Nanobody mutants against a Eubacterium N-acetyltransferase

Target, an N-acetyltransferase from Eubacterium: MKGIESDEFIKEYINFLKTESVYKIFIMEKNEQIIAAMFVTMIRKVPKPNKKESYIAYLTNVYTLKEYRNQGVGTKMLSYIKNYLKQNRCENIIVWPSDKAIDWYARNGFKSENEILECEL

Starting nanobody, numbered sequentially along the chain: QVQLVESGGGLVQAGGSLRLSCAASGFTFGFNITGWYRQAPGKEREFVAAIENFNGATYYADSVKGRFTISRDNAKNTVYLQMNSLKPEDTAVYYCAVLIFAVVSGKLYPLYWGQGTQVTVSS

Folding the sequences together gives this model.
């Protein structure tokens, strides 16, 4: 991201945070400093007769400060997020991971064996 | 225009009641955590109460437990703070805020604020 584009992106990002009602932001702090964040978009499933309302969670914006990487921070956060989502009628968590992160997600219980189909538009 | 608009402040005698409202303009509360802070003259802003808009879970500062009740009306996109048994030490500017929940520690971090509404409790 270029410097000028970073400034415009920061404005869009802040506005996104203010206006998106389906977003849940999770942070982790240490020594009163924010050291990591993960964003979850809660996708409400269409209601069906005789079925409780439920959600699918889309996990994005996974970031840990450089100094705190590879210290289990992401794993702790994800464990908390899984429990929170389970307690709040969430059936599944999905992610579109970078190639570098696939193994980490697998170690944290994400599976690629599914019947999700994509259609590029 | 995205903002939090507080209302319901005013002057009240000790022992009285007020209800503060926080309406979101330009967005919906949704899955946000919404809360109230207050700032007395010469003091730091202090936490009062918060509610998770989605599931209704509530949190209170010890100094207001039993006297204040936070609630939400998602249809009106509004969060309320019912303040009963008011004391002169409750005098402050009350600010509505959207909050982020820190995992593990449970600490709440304000993301952004409303303009504030004055509450004055006379003895």

All structures here are computer models, and every effect on binding is predicted from them rather than measured.

1. With K107R, the binder is predicted to bind the target about as before. In CDR3, K107 only grazes target E29 and E32, while arginine lies against both and forms salt bridges. These may be too exposed to water to add much, and the starting design stays.

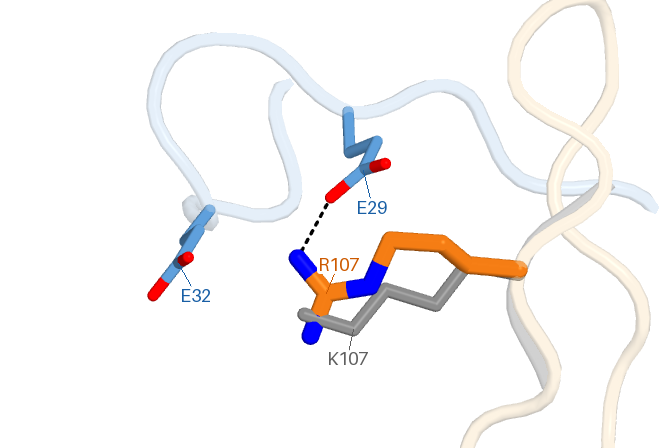
K107R beside target E29 and E32, with the old side chain gray, the new one orange and target residues blue. Dashes in these pictures mark polar contacts in a single prediction; the text counts only contacts that most of the models share.

2. With E52D, predicted binding goes up. This CDR2 residue keeps its salt bridge to target K24 and hydrogen bond to Y84. Binder F31 gains packing and a backbone hydrogen bond with target K24, and binder F54 reaches target M42, so the shorter acid may let the loops sit closer. E52D is carried forward.

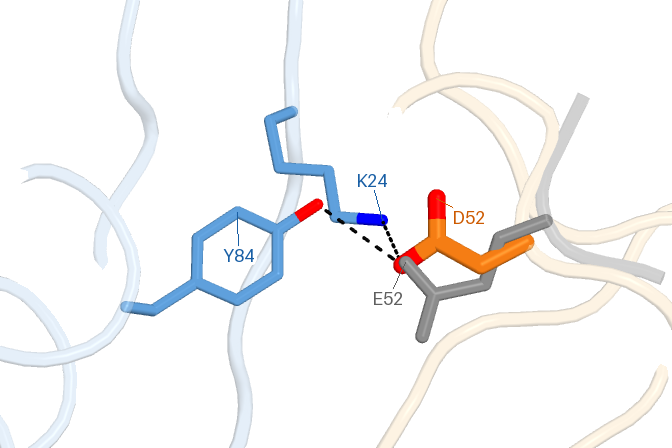
E52D with target K24 and Y84.

3. My read on F54Q/N55A/Y112I is a large predicted loss in affinity. Beforehand, CDR2 F54 rests against target M42, Y55, Y84 and N88, binder N55 meets N88, and CDR3 Y112 covers target K18. The mutant cannot be placed reliably, so blaming the lost aromatic rings is only an inference. It is dropped.

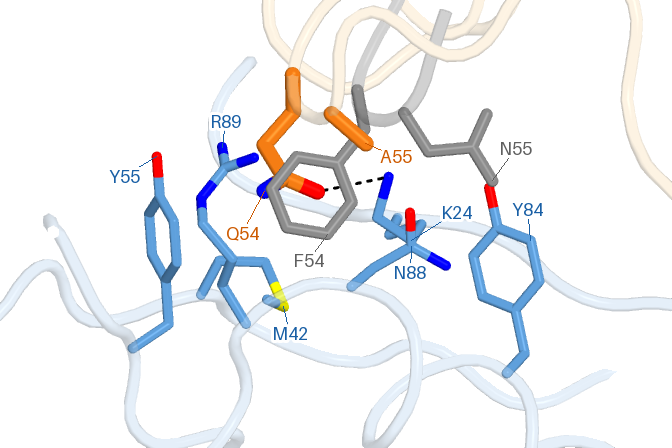
F54Q/N55A with target K24, M42, Y55, Y84, N88 and R89.

4. Relative to the best design so far, D52N/F101L/Y109L/L111I makes the modelled interaction much weaker. D52N removes the charge facing target K24. In CDR3, the replaced F101 contacts target I27 and Y80, Y109 contacts target I27 and E29, and L111 touches target L17. No dependable model shows which change matters, and none is kept.

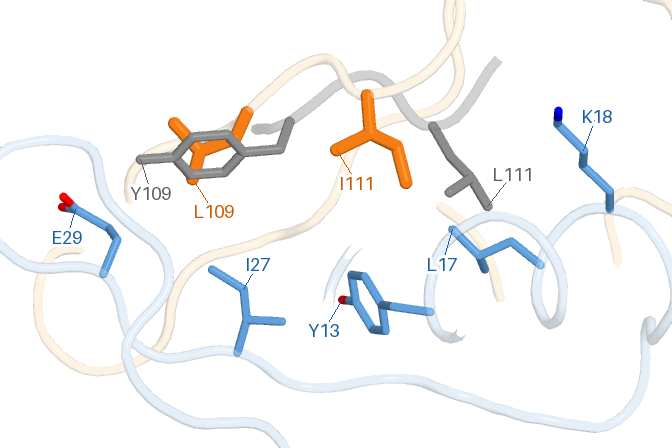
Y109L/L111I with target Y13, L17, K18, I27 and E29.

5. Introducing N55M/A102K/V103L is expected to lower binding sharply. Binder N55 normally meets target N88. In CDR3, A102 sits against target I27, while V103 pairs with that residue's backbone amid target F26, M28, M77 and Y80. Lysine and leucine may fit this hydrophobic patch poorly, but the mutant's placement is uncertain. It is set aside.

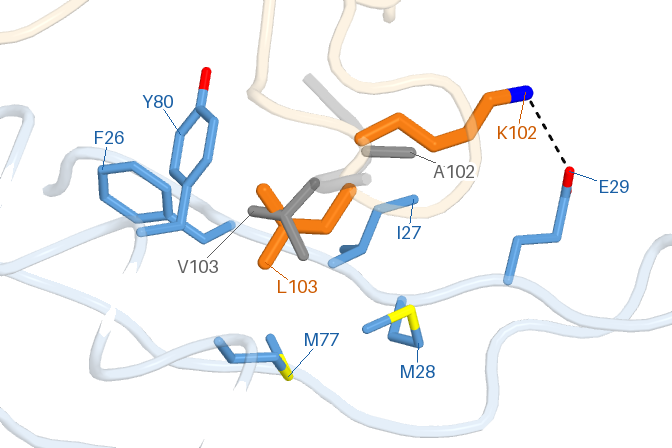
A102K/V103L with target F26, I27, M28, E29, M77 and Y80.

6. For the T28S/V103I/V104N/K107R mutant, predicted binding improves. I103 keeps valine's contacts with a little more hydrophobic bulk. N104 leaves target K76 to lie against M28 and hydrogen-bond to the E29 backbone. R107 forms salt bridges with target E29 and E32, and CDR1 position 28 still just brushes target S21. Binder F101 loses its backbone bond to target I27. All four mutations are kept, with none singled out as the cause.

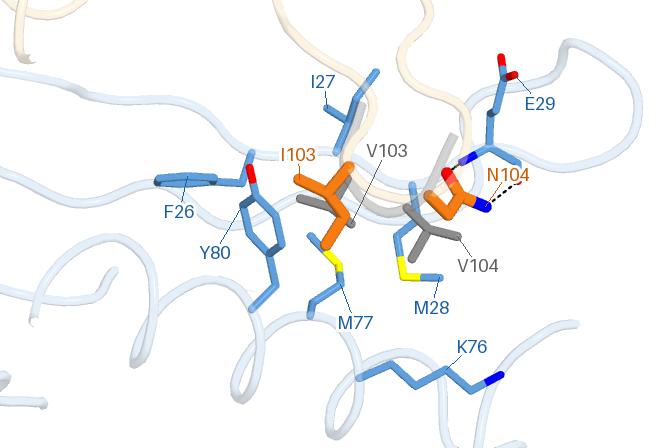
V103I/V104N with target F26 to E29, K76, M77 and Y80.

7. With S28T/F101P/I103V/N104V, the binder is predicted to bind less readily. T28 gains a hydrogen bond to target S21, P101 bonds to the target I27 backbone, and V103 keeps the same partners. V104 returns to target K76, giving up M28 and E29, which may outweigh the new bonds. The mutant is dropped.

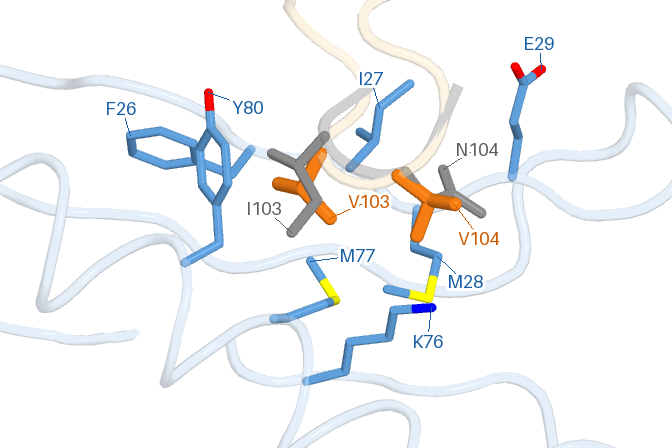
I103V/N104V with target F26 to E29, K76, M77 and Y80.

8. With Y112E, computed binding stays put. Glutamate preserves the CDR3 contact with target K18 and adds a salt bridge, perhaps only enough to offset losing the ring. Y112 remains.

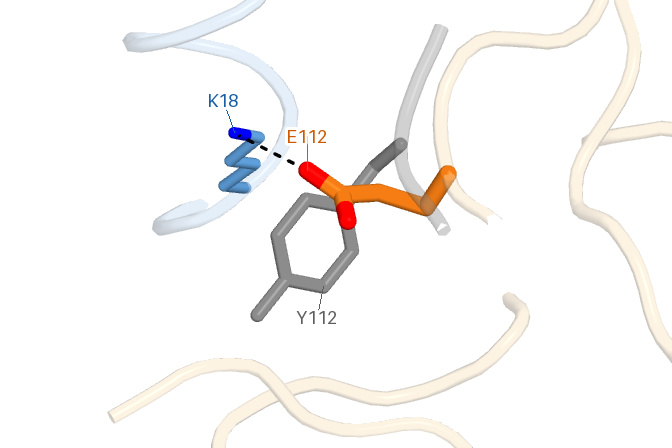
Y112E with target K18.

9. My read on S28I/F54N/A102Y/I103F is a steep fall in predicted affinity. Binder S28 hardly engages the target, but F54N removes a ring from the patch around target M42, Y55 and Y84. The new rings at binder 102 and 103 may crowd the backbone pairing at target I27. No trustworthy pose confirms this, and the mutant is discarded.

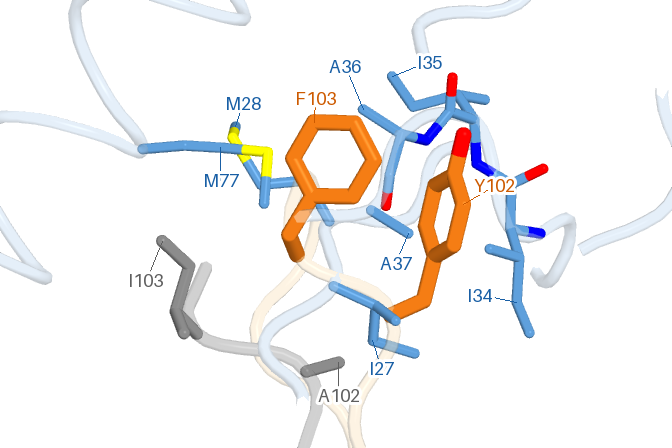
A102Y/I103F laid onto the earlier design's pose, with target I27, M28, I34 to A37 and M77.

10. Relative to the best design so far, N55T/L99V/S105T makes the predicted interaction stronger. In CDR2, T55 keeps target N88 and adds Y84, plausibly through its methyl group. In CDR3, T105 holds serine's hydrogen bond to target E29, and position 99 has no lasting contact either way. The Y84 packing may help but is not tested alone. All three are carried forward.

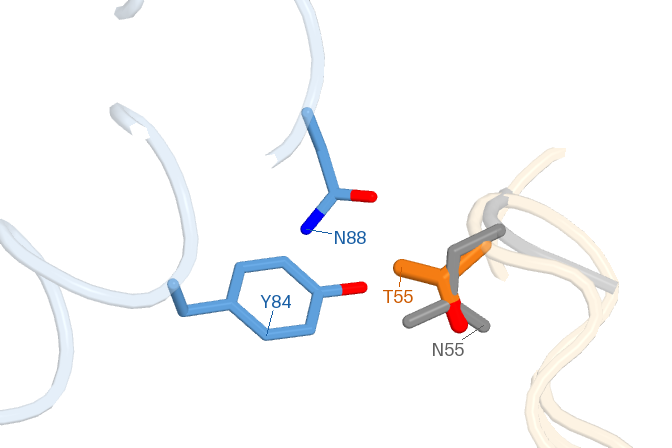
N55T with target Y84 and N88.

11. Introducing T55N/F101L/I103V/N104V is expected to lower binding. N55 hydrogen-bonds to target N88 but loses Y84, V103 loses target M77, and V104 trades target M28 and E29 for K76. Binder position 101 remains marginal. Thinner packing and the missing bond to E29 are plausible causes, and the best design so far stands.

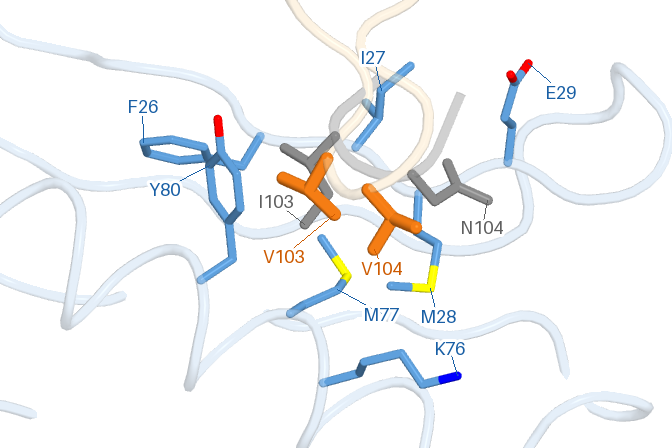
I103V/N104V with target F26 to E29, K76, M77 and Y80.

12. For the G30Q/F31Q/T105N/Y109R mutant, modelled binding deteriorates badly. In CDR1, Q30 finds no stable partner, and Q31 bonds to the target M42 backbone but loses phenylalanine's packing against K24, M42 and Y55. N105 still bonds to target E29, while R109 forms a salt bridge there but leaves target I27. Binder F27 and F54 also lose contacts. New polar bonds seem a poor trade for aromatic packing, and nothing is kept.

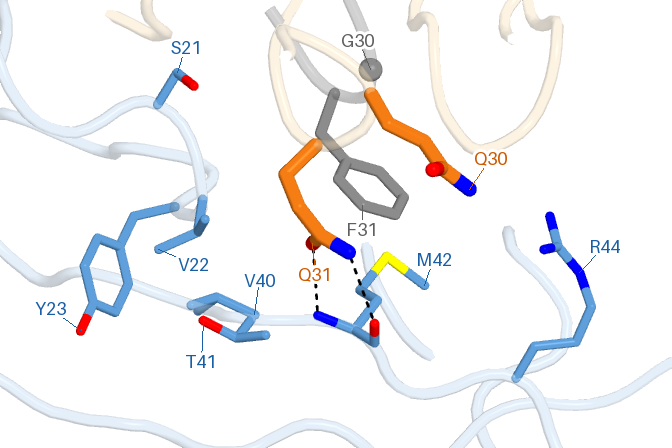
G30Q/F31Q with target S21 to Y23, V40 to M42 and R44.

13. With D52S, the binder is predicted to bind far less readily. Serine holds neither the salt bridge to target K24 nor the hydrogen bond to Y84, and the nanobody docks differently. Since glutamate and aspartate both make these bonds, a carboxylate here probably anchors the pose. D52 stays.

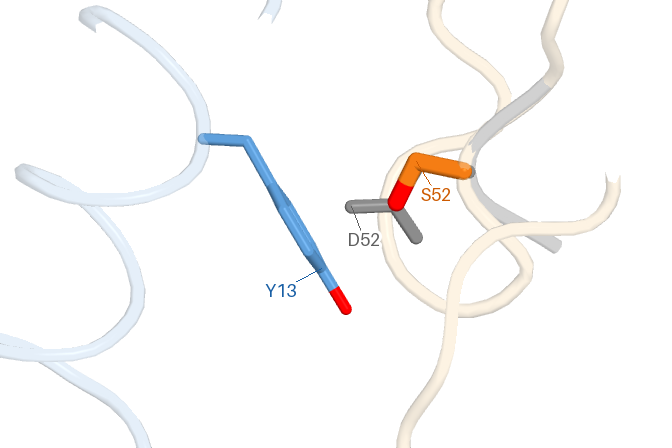
D52S, with the old binder laid onto the new pose, near target Y13.

14. With T34V, predicted binding holds about level. Neither side chain at this CDR1 position makes sustained contact with the target, which likely explains why swapping a hydroxyl for a methyl matters little. T34 is retained.

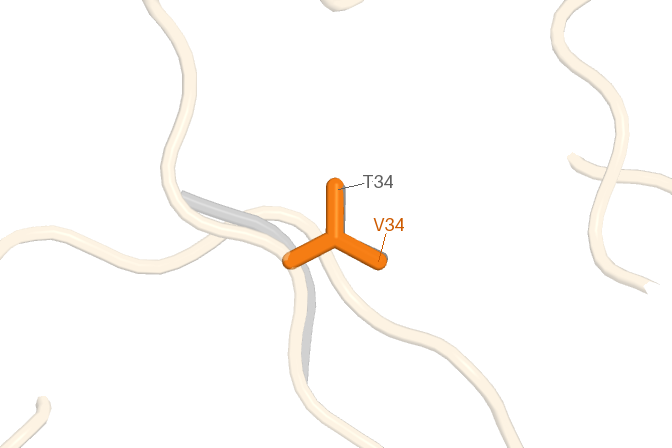
T34V, with no target residue close enough to be drawn.

15. My read on T55N/I103P/N104V/R107K is a major loss in predicted affinity. P103 loses the backbone bond to target I27 and packing with M28 and M77. N55 gives up target Y84, K107 gives up target E32, and binder positions 104 and 105 lose their hydrogen bonds to target E29. Proline has no backbone NH to donate, making it a likely contributor, though it is not isolated. The mutant is dropped.

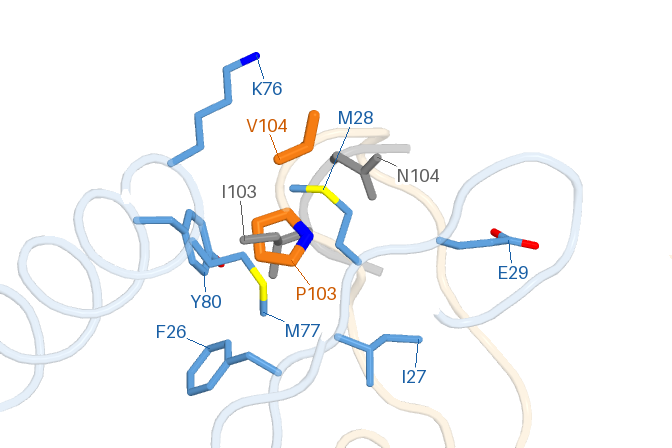
I103P/N104V with target F26 to E29, K76, M77 and Y80.

16. Relative to the best design so far, G30S/N32D/I100L/L111Y makes the computed interaction stronger. In CDR3, L100 lies against target I25 and I27, as isoleucine does. S30 and D32 in CDR1 and Y111 in CDR3 have no persistent contacts, and binder R107 loses its packing with target E29. The contacts do not explain the gain. All four are kept.

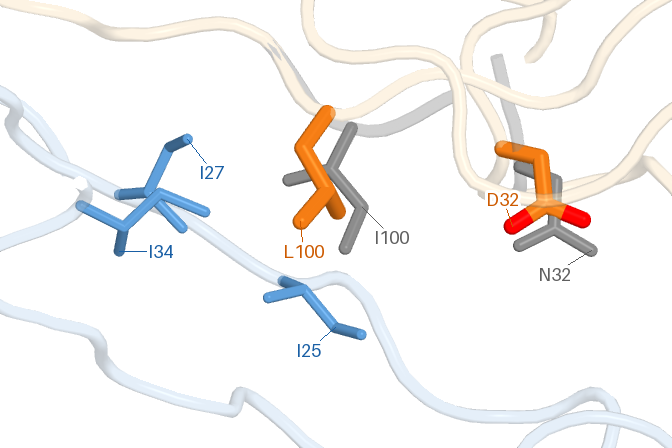
N32D/I100L with target I25, I27 and I34.

Mutant 16 is the best design overall. It is predicted to bind far better than the start, with moderate confidence in the modelled interface, and carries T28S/G30S/N32D/E52D/N55T/L99V/I100L/V103I/V104N/S105T/K107R/L111Y.

Final sequence: QVQLVESGGGLVQAGGSLRLSCAASGFSFSFDITGWYRQAPGKEREFVAAIDNFTGATYYADSVKGRFTISRDNAKNTVYLQMNSLKPEDTAVYYCAVVLFAINTGRLYPYYWGQGTQVTVSS

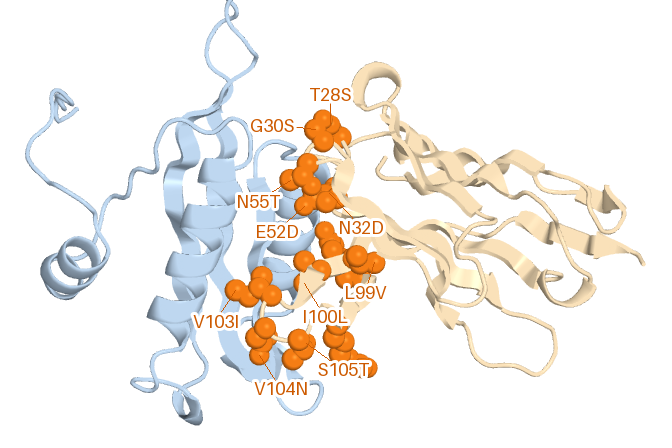
The final complex, with the target pale blue, the binder pale orange and side chains that differ from the start as orange spheres.

The predictions most clearly favor an acid at binder position 52, facing target K24 and Y84, with aspartate ahead of glutamate. The other preferences are inferred from combined mutations. Aromatic binder residues F31 and F54 suit the surface around target M42 and Y55, and binder T55 adds packing against target Y84.

In CDR3, the models favor a close fit along the target strand from I25 to E29. That means an aliphatic side chain at binder 100, a small one at 102, and isoleucine at 103 with its backbone bonded to target I27. Binder N104, T105 and Y109 supply hydrogen bonds to target E29, and the tyrosine also covers target I27 and I34.

The predictions argue against removing the charge at 52, replacing the rings at 31 and 54 with polar side chains, adding bulk at 102, or putting proline or a large ring at 103. Extra salt bridges from binder 107 or 112 bring no predicted gain on their own.